User: The target is an archaeal PPC domain-containing protein, possibly a single domain of it: MISDIEKNYIVVKLEKGDDVGESISQVLDDYGIFSGLIEYGIGMIRDLEVGYWNGKEYEKAKLQMPGEVVSFHGTISSNEPRLHIHTSVAISDHSVKGGHFFSGTADPLMEIHILRLEEVVLKRELNPNSGLKELTFD

The starting design is a 65-residue minibinder: RMRLQYDLLLDVLNRYYANKDDPNASPLDRRLRERMQEGIGDPDSFLARVERAVAQLRQQMQQQQ

Predicted complex (target, then binder):
């Protein structure tokens, strides 16, 4: 994994075999990022695990084959869960599948753009009415 | 690039030590304190990693002159 920064813009290249979630978390720590945005991700991801919220729990699906990333966006919060990412991938027949990102591995690569928020503090707090850890501001 | 990364991490470290015992710390400084104190004493804690990164980046920038 390699990265560089210009102002508050971080460009990240994930290499083959890099865990997507762990690599993003390492970049956040490398640049002291507590709050931010995942502006986009492109490339390919294998062993993608996504979820669909059915009102009670996430219904998970796993896509073992590498998929072409069509969308990859989210928020970065100062507390757990640090990452809230939705993604979609095109598979070999060009059908698109996606949802709430849980895990995946870059193969052969991903390129991710992160925006650091300097002053806004993003948090995640459980809302018992939804059962979700919802975005709030500190 | 290396200078900007160094400046950001040094700022995190300096704010931590300046404010870690302040009962009136800002929301950002409270979150920074919480993050830095996770697993304190562990060589893989965030605090330990930031201190090593700052030292390493400082050395690398000195070697480039």

Where does it sit?

Reply: The site includes a target helix carrying D29, D30 and Y31, strand residues D4, I5 and R116, and loop residues such as F34, S78, V121 and D138. The complexes are models, and the binding outcomes are predicted from them rather than measured. Each variant is compared with the parent, the best design so far.

User: What does the binder replacement F46->K do?

Reply: Predicted affinity is lower. F46, on binder helix 3, rests against target D29, while the lysine variant has no reliable placement. A charge opposite to aspartate's apparently does not substitute for the ring.

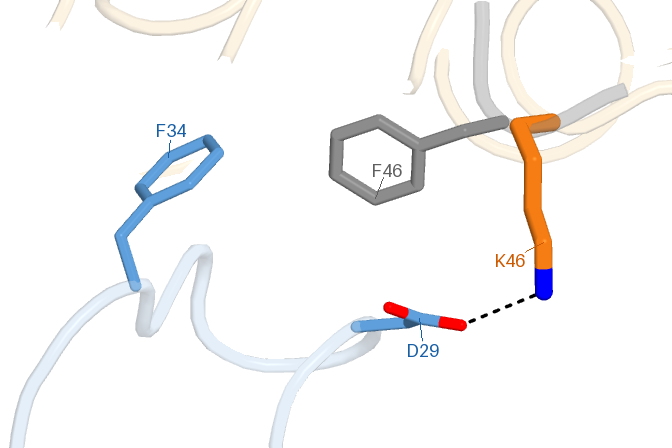
F46->K beside target D29 and F34, with the old side chain gray, the new one orange and target residues blue. These views use one predicted model apiece and draw its polar contacts as dashes; the text follows the consensus of the predictions, so the two can differ.

User: And L32->F?

Reply: It lowers predicted affinity. L32, on binder helix 2, meets target F34. With phenylalanine the docking is uncertain, perhaps because the larger, rigid ring lacks room.

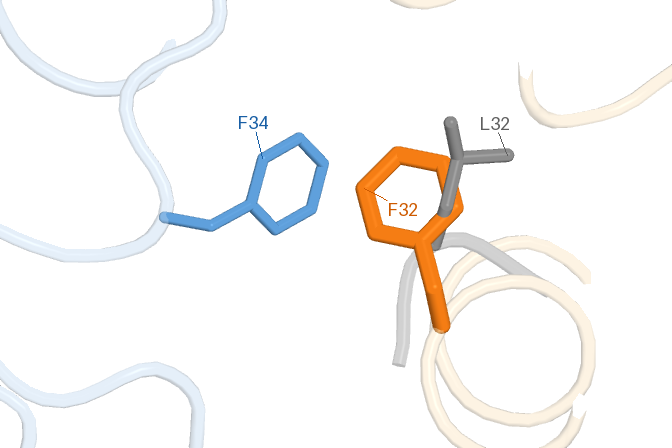
L32->F near target F34, with the variant laid onto the parent's pose.

User: What about L8->Y?

Reply: The variant has lower predicted affinity. L8, on binder helix 1, lies against target R116. Tyrosine adds bulk and a hydroxyl, but no dependable complex shows which matters.

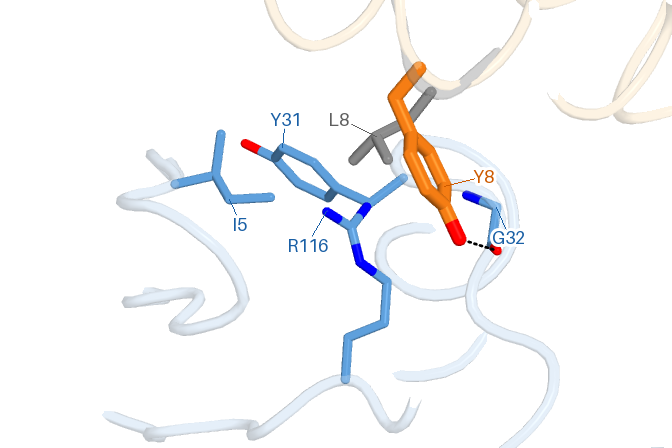
L8->Y among target I5, Y31, G32 and R116.

User: How does Q5->G + L9->A fare?

Reply: Predicted affinity is lower. Binder Q5 hydrogen-bonds to the backbone of target D30 and touches target Y31, and binder L9 contacts both. The replacements remove the amide and shorten the leucine, and the pose becomes uncertain. Their effects cannot be separated here.

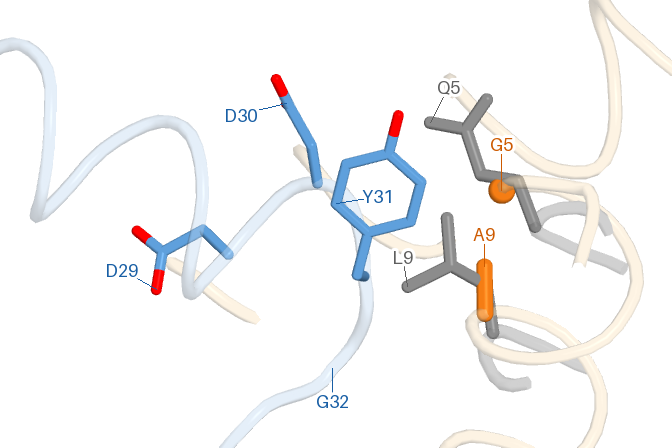
Q5->G + L9->A near target D30 and Y31, overlaid on the parent's pose.

User: What happens with R35->S?

Reply: Affinity is predicted to be lower. Binder R35 forms a salt bridge with target D29 and leans on target F34, though it lies near the target's positive R82. The serine variant cannot be placed confidently. Those contacts probably outweigh any repulsion.

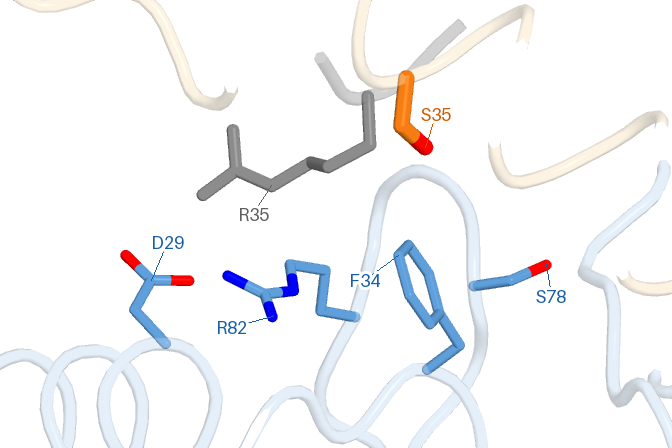
R35->S with target D29, F34, S78 and R82.

User: And F46->Y?

Reply: Predicted affinity is much higher, and this variant becomes the parent. Tyrosine keeps the ring against target D29 and adds a hydrogen bond to its backbone, a likely source of the gain. Binder R31 also gains a hydrogen bond to target S78 and contact with target N79.

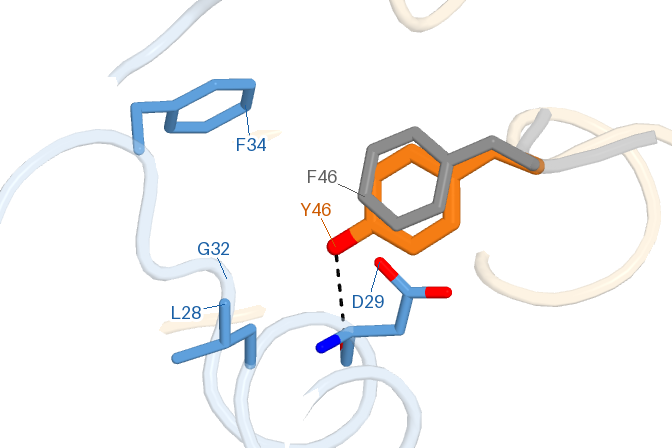
F46->Y with target L28, D29, G32 and F34.

User: What does L9->A do by itself?

Reply: It gives much lower predicted affinity. Leucine reaches target D30 and Y31, whereas the alanine variant finds no convincing pose. A methyl group seems too small to cover that surface.

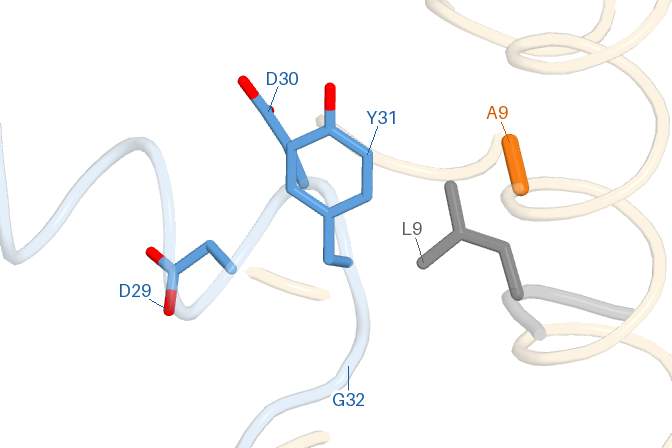
L9->A beside target D29, D30, Y31 and G32.

User: How about L32->I?

Reply: Predicted affinity is higher, so I32 joins Y46 in the parent. Both isomers contact target F34. Isoleucine's branching may fit better, but the contacts do not explain the difference.

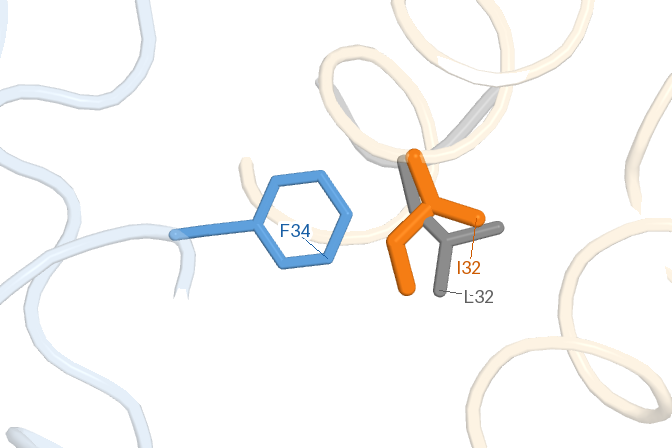
L32->I beside target F34.

User: What comes of Q5->Y + Y46->D?

Reply: Much lower predicted affinity. The parent's Q5 and Y46 hydrogen-bond to the target backbone at D30 and D29, respectively, and the variant has no trustworthy placement. Aspartate might be repelled by target D29, but either replacement could be responsible.

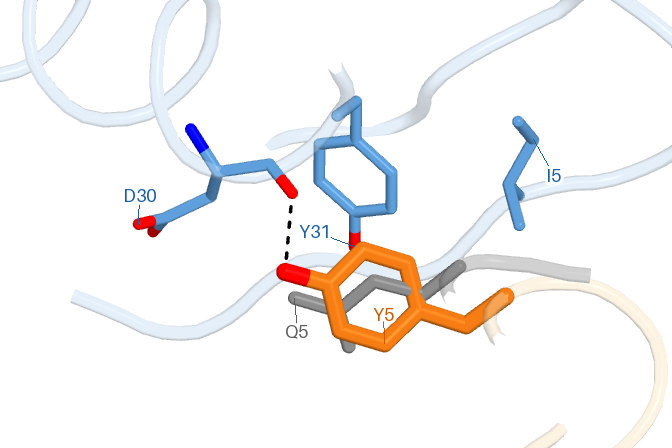
Q5->Y near target I5, D30 and Y31.

User: And Q5->Y alone?

Reply: Predicted affinity is far lower. Tyrosine lies against target D30 and Y31 but lacks glutamine's hydrogen bond to the backbone, suggesting that packing cannot replace it.

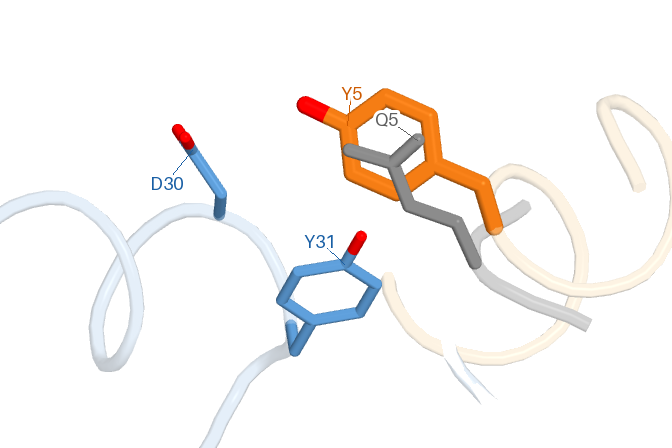
Q5->Y beside target D30 and Y31.

User: What about I32->W + Y46->N?

Reply: This pair makes predicted affinity much lower. A bulky ring replaces the isoleucine at target F34, and a short amide replaces the tyrosine at target D29. The complex is too uncertain to distinguish crowding from lost reach.

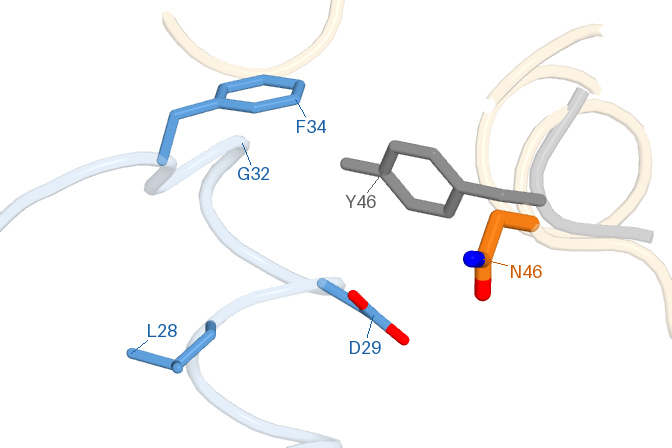
Y46->N near target D29 and F34, with the variant superimposed on the parent's pose.

User: How does R1->Y + P27->N compare?

Reply: Its predicted affinity is lower. Binder position 1, in a loop, trades a salt bridge with target D4 for a backbone hydrogen bond to it and contact with target I5. Binder N27 keeps proline's contact with target D138 and hydrogen-bonds to that residue's backbone. Losing the charge or proline's rigidity may cost more than these bonds return.

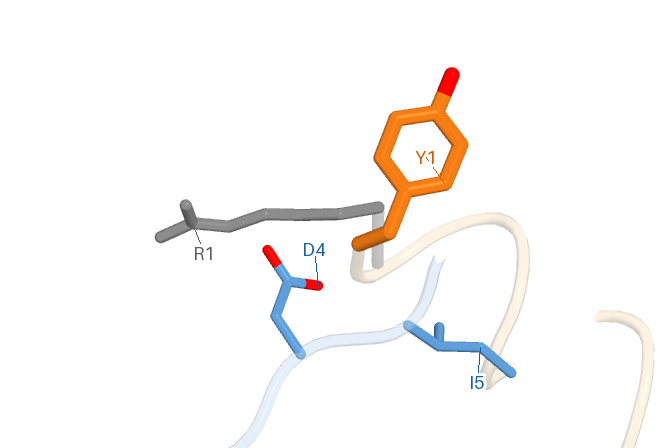
R1->Y beside target D4 and I5.

User: And Q5->L?

Reply: Affinity is predicted to be far lower. Leucine still touches target Y31, but its side chain cannot hydrogen-bond to target D30. Binder L4, L8 and L9 also lose contact with target K7, R116 and D30, respectively, so glutamine may position much of helix 1.

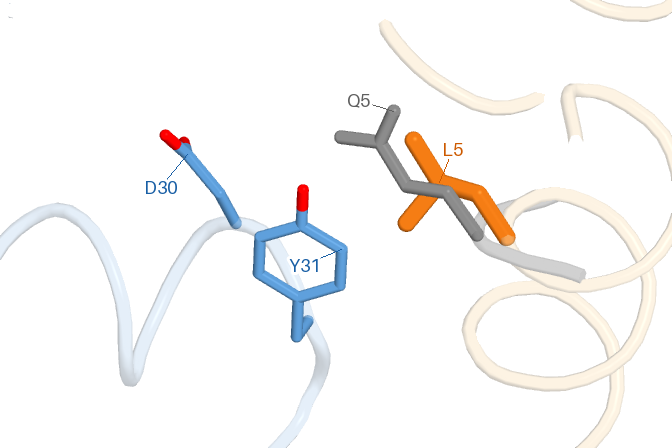
Q5->L with target D30 and Y31.

User: What does R31->A + E34->A do?

Reply: Predicted affinity is higher, and both alanines enter the parent. Binder R31 hydrogen-bonds to the backbone of target S78 and contacts target N79, whereas A31 only grazes target F34, S78 and V121. Binder position 34 has no consistent contact before or after. The contacts do not explain the gain. Alanine may stabilize helix 2, but neither replacement can be credited alone.

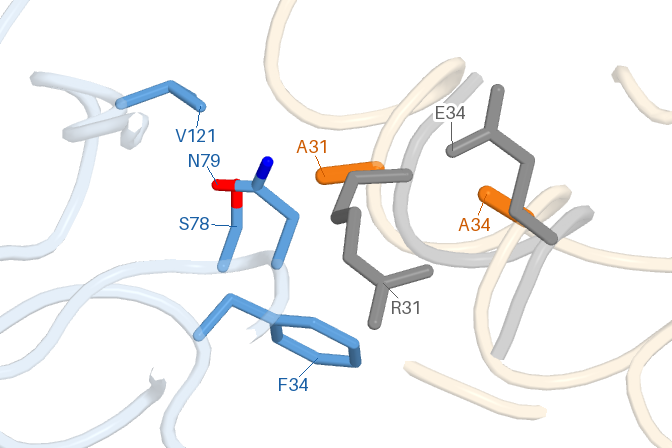
R31->A + E34->A with target F34, S78, N79 and V121.

User: How about R30->K + A31->L?

Reply: The variant's predicted affinity is much lower. Binder R30 forms a salt bridge with target D138, while lysine makes no lasting contact. Binder L31 reaches target S78, V121 and K123, but binder P27 loses target V121. The missing bridge, the added bulk or both could account for it.

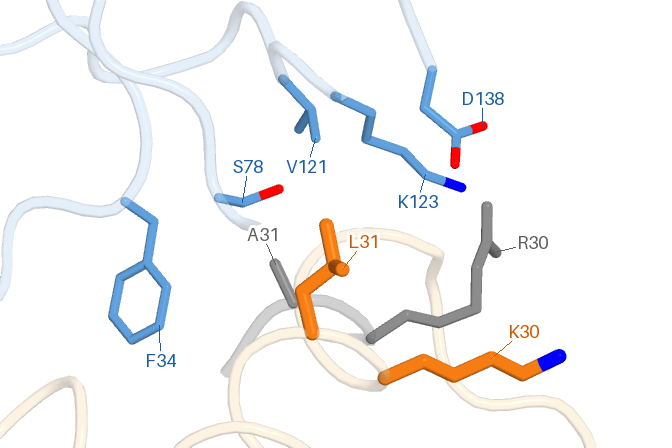
R30->K + A31->L near target S78, V121, K123 and D138.

User: And V12->I?

Reply: Predicted affinity is about the same, so the parent keeps valine. Both side chains meet target F34, and the extra carbon brings no evident benefit.

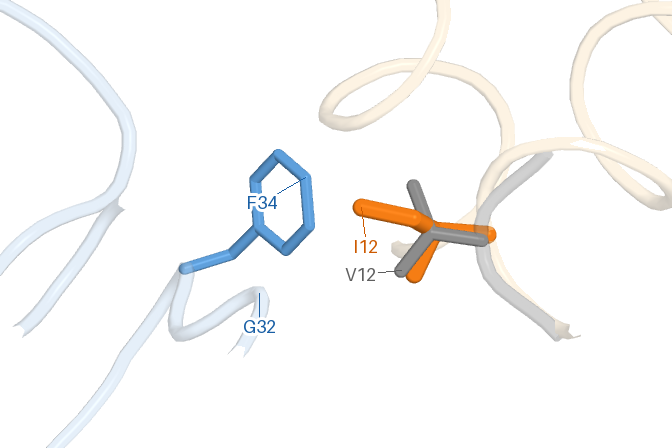
V12->I beside target G32 and F34.

User: What happens with I32->V?

Reply: Predicted affinity hardly changes, and I32 stays. Valine still contacts target F34, although binder L28 no longer does. Valine and isoleucine both branch at the beta carbon, which may be the shape this spot prefers.

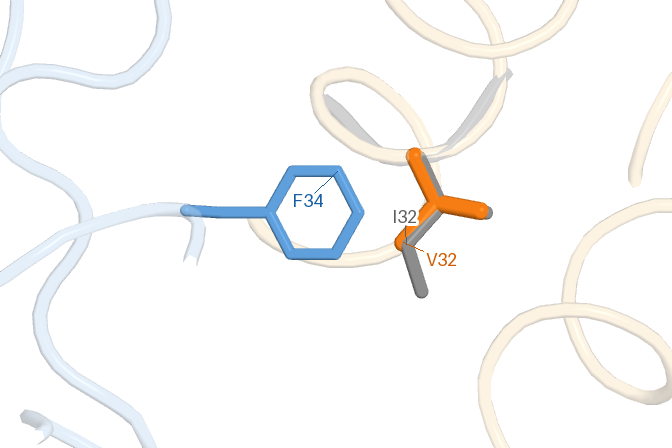
I32->V next to target F34.

User: What about L4->M?

Reply: It leaves predicted affinity essentially unchanged, and L4 stays. Methionine preserves the contacts with target I5 and K7, as suits a flexible hydrophobic substitute. Binder L8 gains contact with target Y31, to no clear advantage.

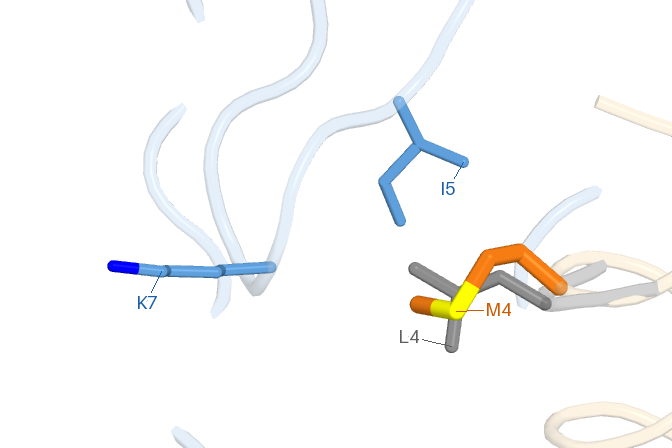
L4->M beside target I5 and K7.

User: Which design is best overall?

Reply: The one carrying F46->Y + L32->I + R31->A + E34->A, with much higher predicted affinity than the start and a confidently modeled interface: RMRLQYDLLLDVLNRYYANKDDPNASPLDRAIRARMQEGIGDPDSYLARVERAVAQLRQQMQQQQ

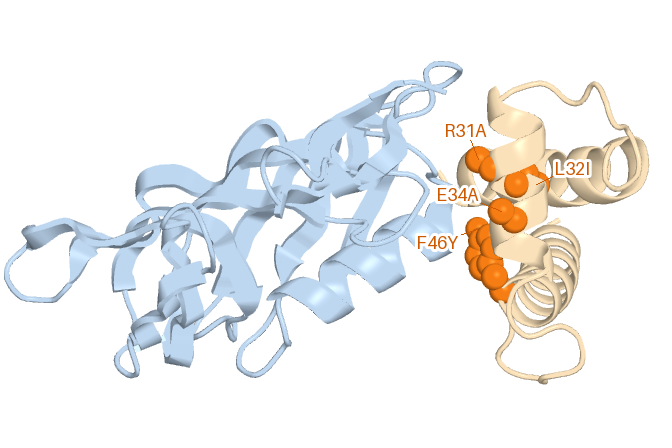
The whole final complex, with the target pale blue, the binder pale orange and side chains that differ from the start as orange spheres.

User: What does this target want from a binder?

Reply: The predictions favor hydrogen bonds to the backbone of the target helix, from binder Y46 to target D29 and from binder Q5 to target D30, with leucine at binder position 9 alongside.

Around target F34 they favor compact, branched hydrophobic side chains, valine or isoleucine at binder positions 12 and 32. Binder L8 against target R116 is preferred to tyrosine, while position 4 accepts leucine or methionine. The best design also keeps salt bridges from binder R35 and R49 to target D29 and from binder R30 to target D138, though only R35 is varied alone. Alanines at binder positions 31 and 34 are favored as a pair.

In the binder, the predictions argue against aromatic bulk at 32, lysine at 46, trimming L9 or R35, and exchanging Q5's hydrogen bond for packing alone.